# Fitting a nanobody to a mixed polar and hydrophobic phage protein surface

A binder at this site had to satisfy two kinds of chemistry: hydrogen bonding along an exposed strand, and packing against a helix where polar side chains alternate with hydrophobic ones. The target was a virion structural protein from an unclassified Caudoviricetes phage.

Target sequence: MSWILATIVSTGAIGELPVVKEEEVSVSSIEVCRAIIDQHSSLYTRNNWNISYHRGDNSELHVINTNRTTKIIFVCKEKK

Starting nanobody: QVQLAESGGGLVQPGGSLRLSCSASGGDDDMFIIGWYRQAPGKQRELVASINIDDSSFTNYADSVKGRFTISRDNVEKRVYLEMNNLKPEDTAVYYCNADLFIKQYWGQGTQVTVSS

Predicted structure:
């Protein structure tokens, strides 16, 4: 069993159609994936991005910059 | 723009050791996560180890390499090392350095590690 960390980057002015890109990498377990999410949470918090865990799920991190032109979603998915 | 340079790959016997190095040039400060990923033929690229450059207490390892591989940072330069001990044939892959900066990810060209008797 393996897991995927998906990174979804959405860029564009609020109210316009965004440019969306997605990348995926394999990770060995959900615990490893969540540790990577914690690494990103620390990075973005230090750089004054607004961060939140989607519905309190520590497997899905949402970050948005202060002028709200960029949103990034980091999410752990089980690979079937 | 960040440029990544990997070095240290090669051919080694099982049980041997190698030390990979990744140097990042360009970009701003120490505000990224450096990771080592590997890809064997026919498989997806997988995380091996990663470290926050600004806080080296944040490290992460794939389950299959824990206790054998160590990621570390040079205090003076934007350089990250992957020390690989007790290498096994299953570790054979191209190893890529990755730098994750805000909304951009950068990848090196890769260095081949081959573990064969």
């Amino acid at each position: 069993m393996s897991w995927i960390l998906a990174t979804i980057v959405s860029t564009g002015a609020i109210g316009e159609l965004p440019v969306v890109k997605e990348e995926e990498v394999s990770v060995s377990s959900i615990e490893v994936c969540r540790a990577i999410i914690d690494q990103h949470s620390s990075l973005y918090t230090r750089n004054n991005w607004n961060i939140s865990y989607h519905r309190g799920d520590n497997s899905e991190l949402h970050v948005i910059n202060t002028n709200r032109t960029t949103k990034i979603i980091f999410v752990c998915k089980e690979k079937k | 723009q960040v440029q990544l340079a990997e070095s240290g790959g090669g051919l080694v016997q099982p049980g041997g050791s190698l030390r990979l190095s990744c140097s990042a040039s360009g970009g701003d400060d120490d505000m990224f996560i450096i990771g080592w990923y590997r890809q064997a033929p026919g498989k997806q690229r997988e995380l091996v180890a990663s470290i926050n450059i600004d806080d080296s207490s944040f490290t992460n390892y794939a389950d299959s390499v824990k206790g054998r591989f160590t990621i570390s940072r040079d205090n003076v330069e934007k350089r990250v090392y992957l020390e690989m001990n007790n290498l096994k044939p299953e570790d054979t892959a191209v190893y890529y350095c990755n730098a994750d900066l805000f909304i951009k990810q950068y990848w090196g060209q890769g260095t081949q590690v081959t573990v064969s008797s």

Numbering is sequential along each chain, with no antibody scheme, and all mutations were in the binder. Initially, its framework paired backbone to backbone with target S26, while its CDRs covered the target helix around Q39, H40 and L43. All structures and effects on binding were computed from a modelled interface, not measured.

## Round 1

Changing M to L at position 31, N to L at position 52 and D to Y at position 54 was predicted to impair binding. In the parent's CDR2, N52 hydrogen-bonded to target Q39 and D54 formed a salt bridge with target R46, while M31 in CDR1 was peripheral. Losing the charge pair may have hurt, but the variant could not be placed reliably.

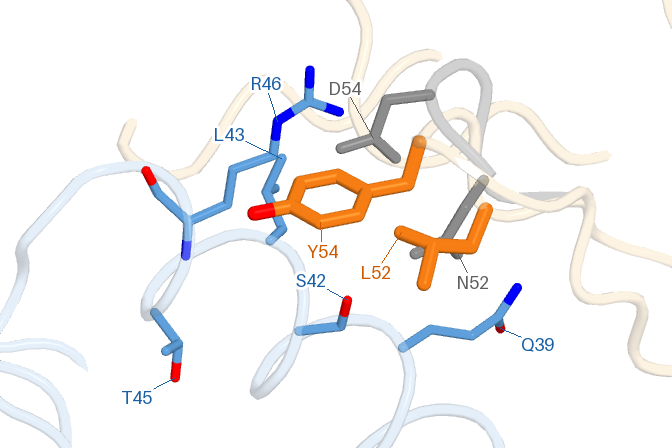
N to L at position 52 and D to Y at position 54, overlaid on the parent's pose, with old side chains gray, new ones orange and target residues, including Q39 and R46, blue. Dashes in these pictures mark polar contacts in a single prediction; a bond that most other predictions lack is treated as absent in the text.

## Round 2

With D to F at position 100, in CDR3, the modelled interaction got much stronger. Aspartate had hydrogen-bonded to target H40; phenylalanine lay against that histidine and also reached target F74. An aromatic patch probably suited a ring better than a charge that is costly to bury. Binder Q105 also gained a hydrogen bond to target E23. This became the parent.

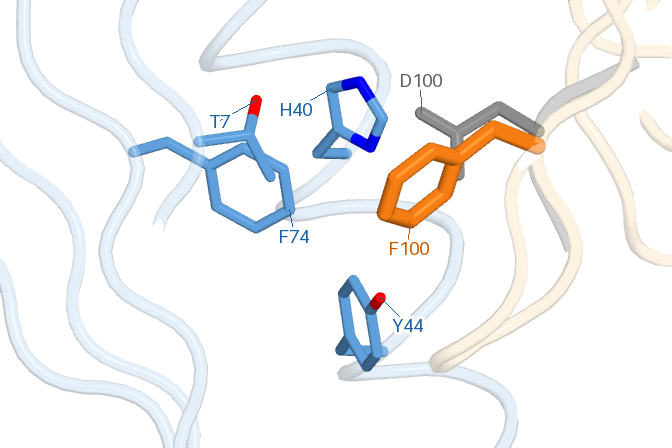
D to F at position 100, with target H40, Y44 and F74.

## Round 3

Together, N to L at position 52, F to P at position 102 and Q to F at position 105 were expected to enhance affinity. L52 traded hydrogen bonds with target Q39 for hydrophobic contact with target L43. In CDR3, P102 kept the backbone hydrogen bond to target Y44 and the packing against Y44, N47 and W49. F105 gave up a hydrogen bond to target E23 and lay across target V9, K21 and E23. All three were carried forward, their separate contributions unknown.

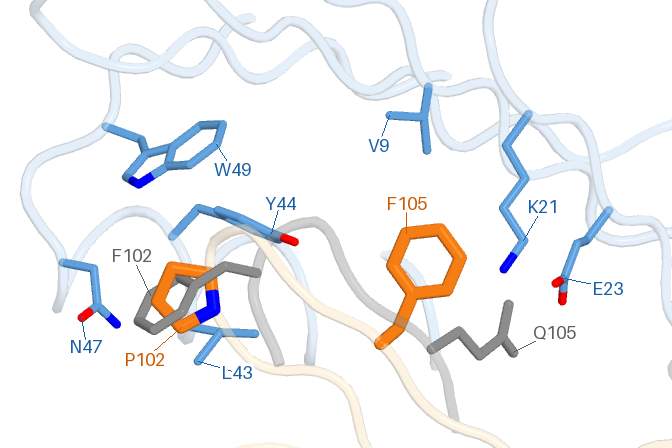
F to P at position 102 and Q to F at position 105, with target V9, E23, Y44 and W49.

## Round 4

A variant with I to T at position 33, L to I at position 52 and F to L at position 100 was predicted to bind far worse. The parent's residues had covered target Q39, H40, L43 and F74. No dependable pose emerged, so poorer packing there was only a plausible explanation.

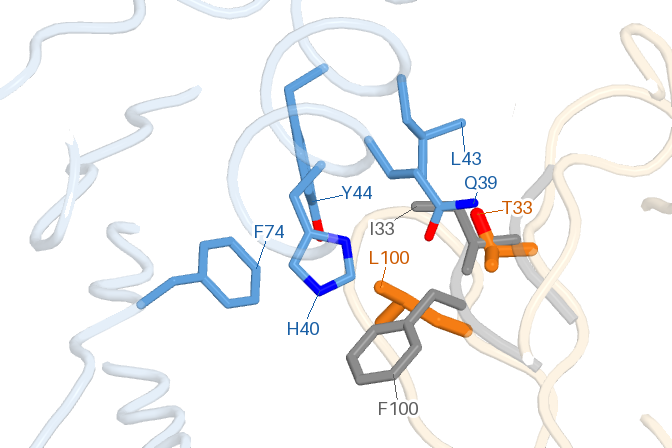
F to L at position 100 and I to T at position 33, with target Q39, H40 and F74.

## Round 5

Mutating F to Y at position 32 left predicted binding about the same. Either CDR1 ring only grazed target L43, so the hydroxyl apparently had little to offer. The parent stayed.

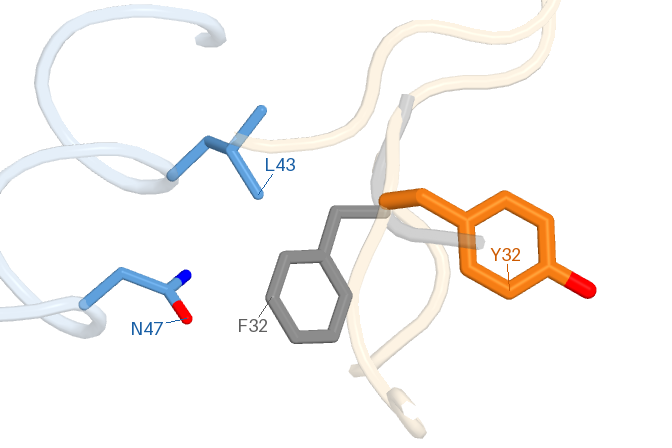
F to Y at position 32, with target L43 and N47.

## Round 6

Combining F to Q at position 58, F to L at position 100 and F to E at position 105 was expected to reduce affinity sharply. This removed rings that had rested on target D38 and Q39, on H40 and F74, and around V9, respectively. Glutamate might also have repelled target E23, though the variant's placement was uncertain.

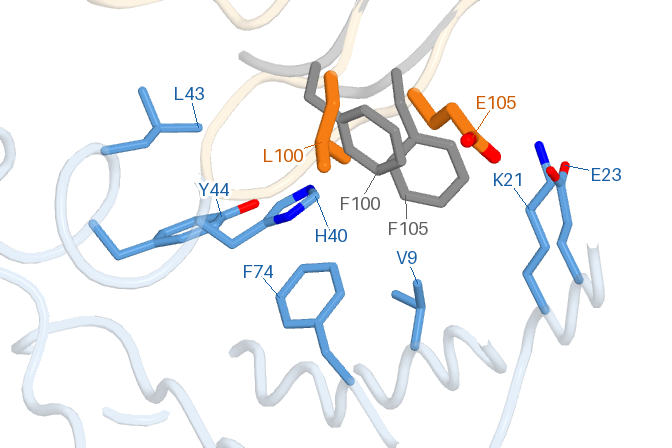
F to L at position 100 and F to E at position 105, overlaid on the parent's pose, with target V9, E23, H40 and F74.

## Round 7

After I to K at position 33, in CDR1, the modelled interaction got much weaker. Isoleucine had packed against target Q39, H40 and L43. Lysine still touched Q39 and hydrogen-bonded to H40, but both it and binder L52 lost target L43. The new bond probably could not repay crowding a charge into the interface.

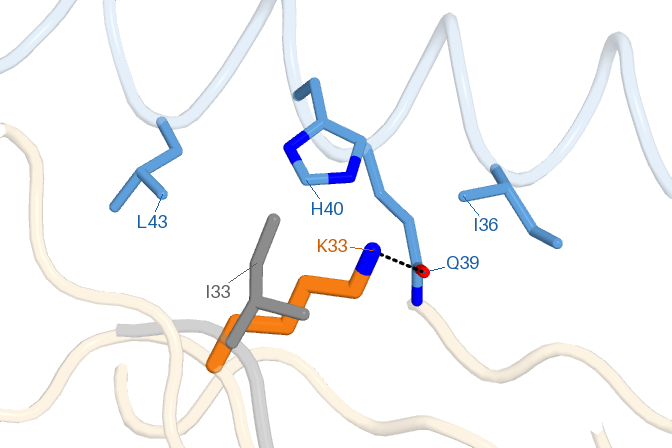
I to K at position 33, with target Q39, H40 and L43.

## Round 8

The mutations F to Y at position 32, S to T at position 50 and P to I at position 102 were predicted to impair binding greatly. Y32 and I102 both gained packing against target L43, but T50 in CDR2 lost serine's backbone hydrogen bond to target Q39, and binder N60 switched partners. Disturbing that polar network may have outweighed the added packing.

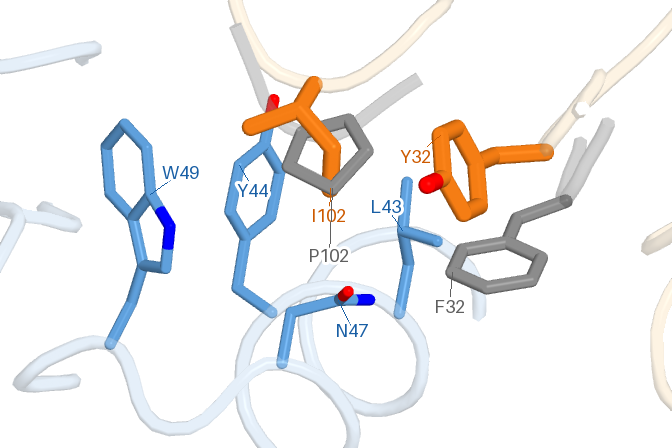
P to I at position 102 and F to Y at position 32, with target L43, Y44 and W49.

## Round 9

With I to F at position 51, L to G at position 52 and F to Y at position 105, the nanobody was predicted to bind much worse. Glycine removed the side chain that met target L43, while I51 had only brushed target Q39 and F105 had covered target V9. Without a reliable pose, the cause stayed unresolved.

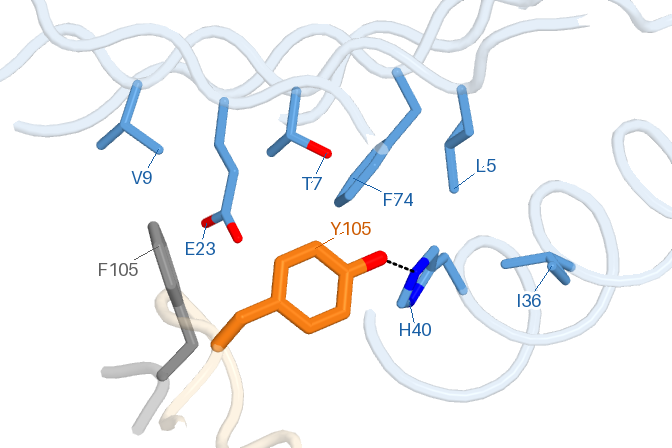
F to Y at position 105, with target T7, V9 and E23.

## Round 10

Substituting P to V at position 102 was expected to reduce affinity. Valine kept proline's contacts with target Y44, N47 and W49, although binder L52 lost target L43. The local contacts did not explain the drop; proline may have helped hold CDR3 in shape.

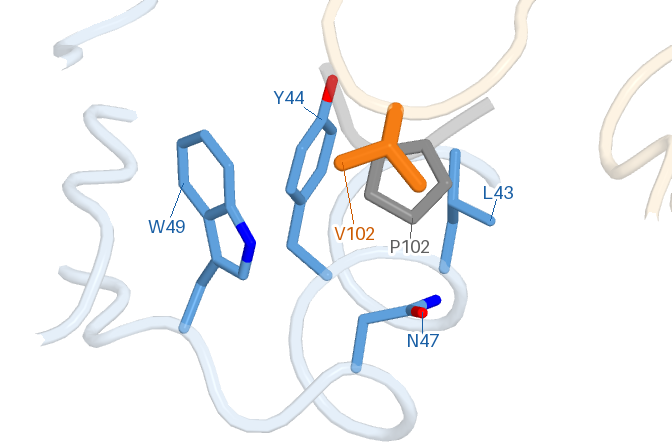
P to V at position 102, with target Y44, N47 and W49.

## Round 11

The mutation I to L at position 33 was predicted to improve binding. Leucine stayed against target Q39 and H40 but no longer packed against L43. With no new contact to explain the gain, moving the branch point outward may simply have eased the fit. This became the parent.

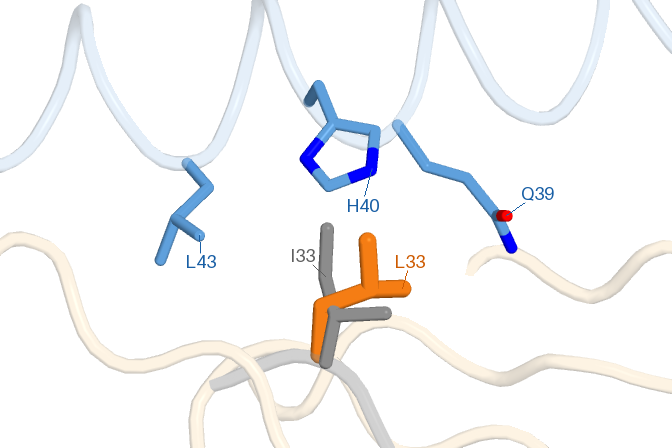
I to L at position 33, with target Q39, H40 and L43.

## Round 12

Changing D to T at position 28, L to F at position 52 and I to V at position 103 made the modelled interaction far weaker. Binder D28 had no stable contact, whereas L52 and I103 had rested on target L43 and W49. Resizing those two may have spoiled the fit, but no trustworthy pose was available.

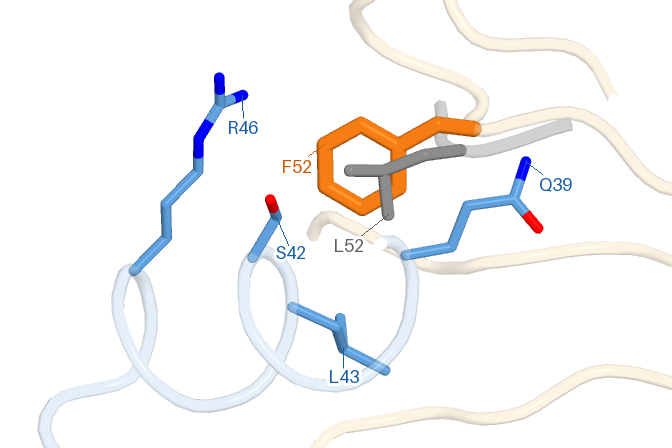
L to F at position 52, with target S42, L43 and R46.

## Round 13

Together, L to I at position 33, L to Y at position 52 and F to Y at position 58 were expected to reduce affinity greatly. I33 regained target L43, Y52 added target S42, and Y58 hydrogen-bonded to target D38. However, binder S50 lost its backbone bond to target Q39, and binder N60 its bond to target V32, as in round 8. The larger CDR2 residues perhaps unsettled these neighbours.

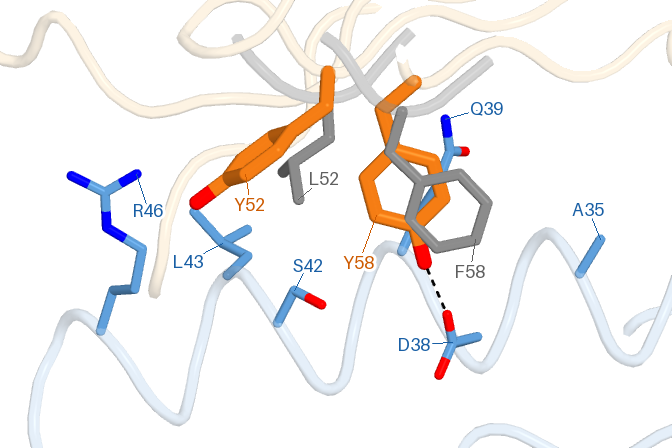
F to Y at position 58 and L to Y at position 52, with target D38, Q39, S42 and L43.

## Round 14

On its own, L to F at position 52 was predicted to impair binding. The ring kept target L43 and spread onto S42 and R46. Those polar target residues probably offered little reward for extra hydrophobic bulk.

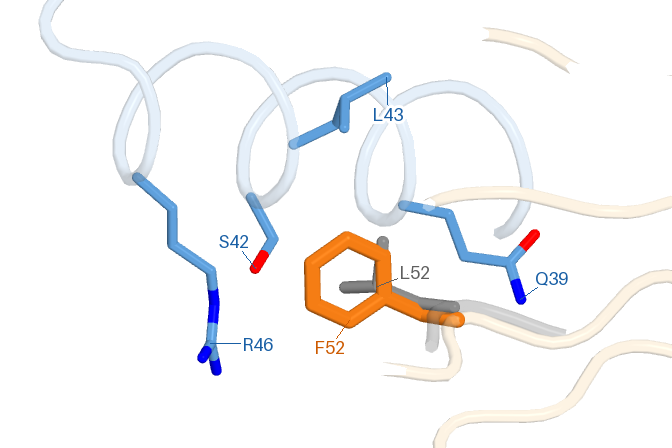
L to F at position 52, with target Q39, S42, L43 and R46.

## Round 15

The variant with S to Y at position 50 was predicted to bind far worse. Serine had hydrogen-bonded to target Q39 through both backbone and side chain. Tyrosine was probably too large for that close approach, although its pose could not be established.

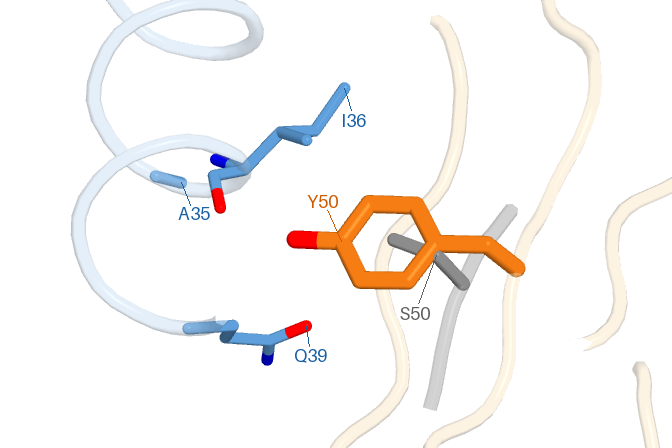
S to Y at position 50, with target A35, I36 and Q39.

## Round 16

Reverting F to D at position 100 made the modelled interaction much weaker. Aspartate hydrogen-bonded to target H40 and Y44 but lost the packing against H40 and F74, and binder P102 lost its backbone bond to target Y44. As in round 2, polar bonds seemed no substitute for a ring.

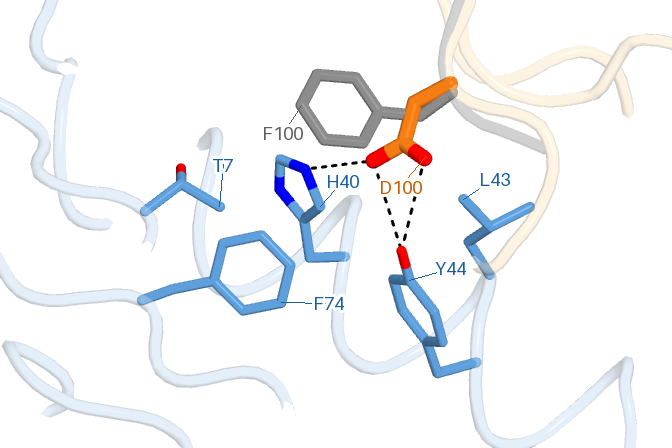
F to D at position 100, with target H40, Y44 and F74.

## Round 17

Retried on the current parent, F to Y at position 32 left expected affinity essentially unchanged. Both rings again only skimmed target L43, and the mutation was not kept.

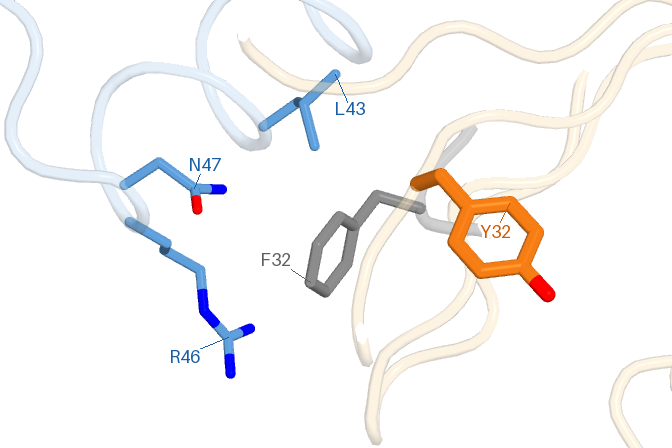
F to Y at position 32, with target L43, R46 and N47.

## Round 18

With F to H at position 100, the design was predicted to bind about as well as the parent. Histidine preserved packing against target H40 and F74, added L43 and Y44, and hydrogen-bonded to H40 and Y44. This suggested that a flat ring mattered more than hydrophobicity alone. The parent retained F100.

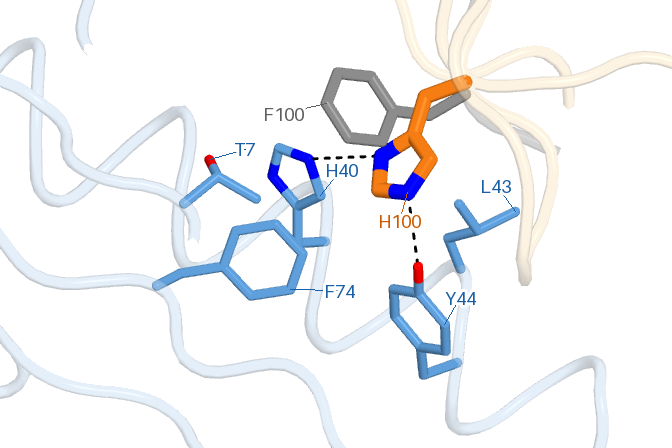
F to H at position 100, with target H40, L43, Y44 and F74.

## Round 19

Combining L to F at position 33, I to L at position 53 and T to S at position 59 was predicted to impair binding severely. F33 kept target Q39 and H40 and reached I36, while binder P102 lost its packing against target Y44. Both CDR2 positions made little or no contact before or after. Crowding by F33 was plausible, but was not tested alone.

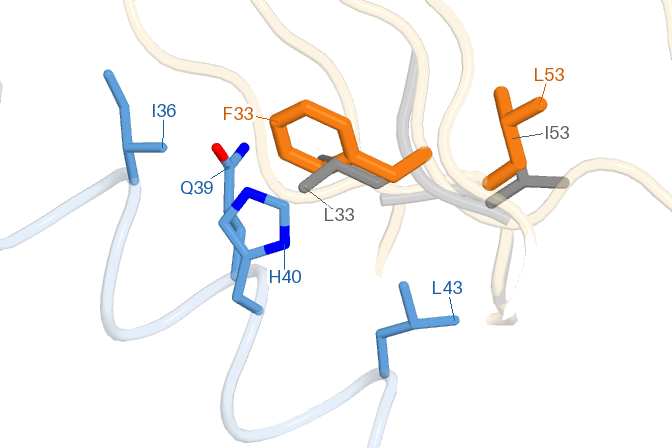
L to F at position 33 and I to L at position 53, with target I36, Q39 and H40.

## What the predictions favored

The best design came from round 11 and was predicted to bind far better than the start, with a confidently modelled interface. Its new residues were L33, L52, F100, P102 and F105.

Final sequence: QVQLAESGGGLVQPGGSLRLSCSASGGDDDMFLIGWYRQAPGKQRELVASILIDDSSFTNYADSVKGRFTISRDNVEKRVYLEMNNLKPEDTAVYYCNAFLPIKFYWGQGTQVTVSS

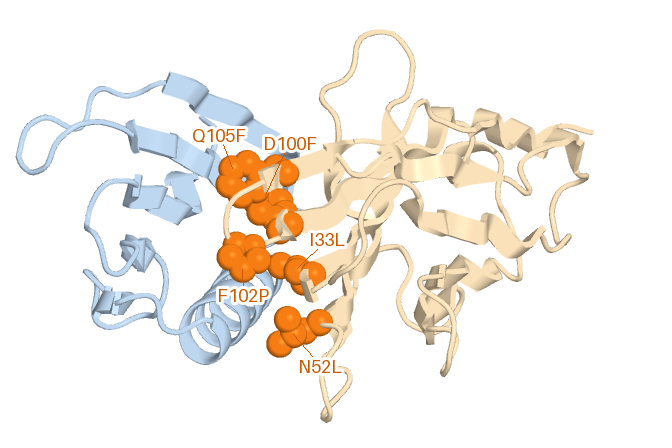
The final complex, with the target pale blue, the binder pale orange and side chains that differ from the start as orange spheres.

The predictions most clearly favored a ring, F or H, at binder position 100, against target H40 and F74. Along the helix, they preferred leucine to isoleucine or lysine at binder position 33, and to phenylalanine at 52. Proline beat valine at 102, beside target Y44 and W49. Binder F105 covered target V9, though its contribution was never isolated.

Around that packing, the favored design kept its polar anchors: a small S50 against target Q39, N60 against target V32, D63 against target S28 and S29, and the R45 and L47 backbone paired with target S26. The predictions argued against lysine at binder position 33, aspartate at 100 and aromatic bulk at 50 or 52, and extra contacts alone did not guarantee better predicted binding.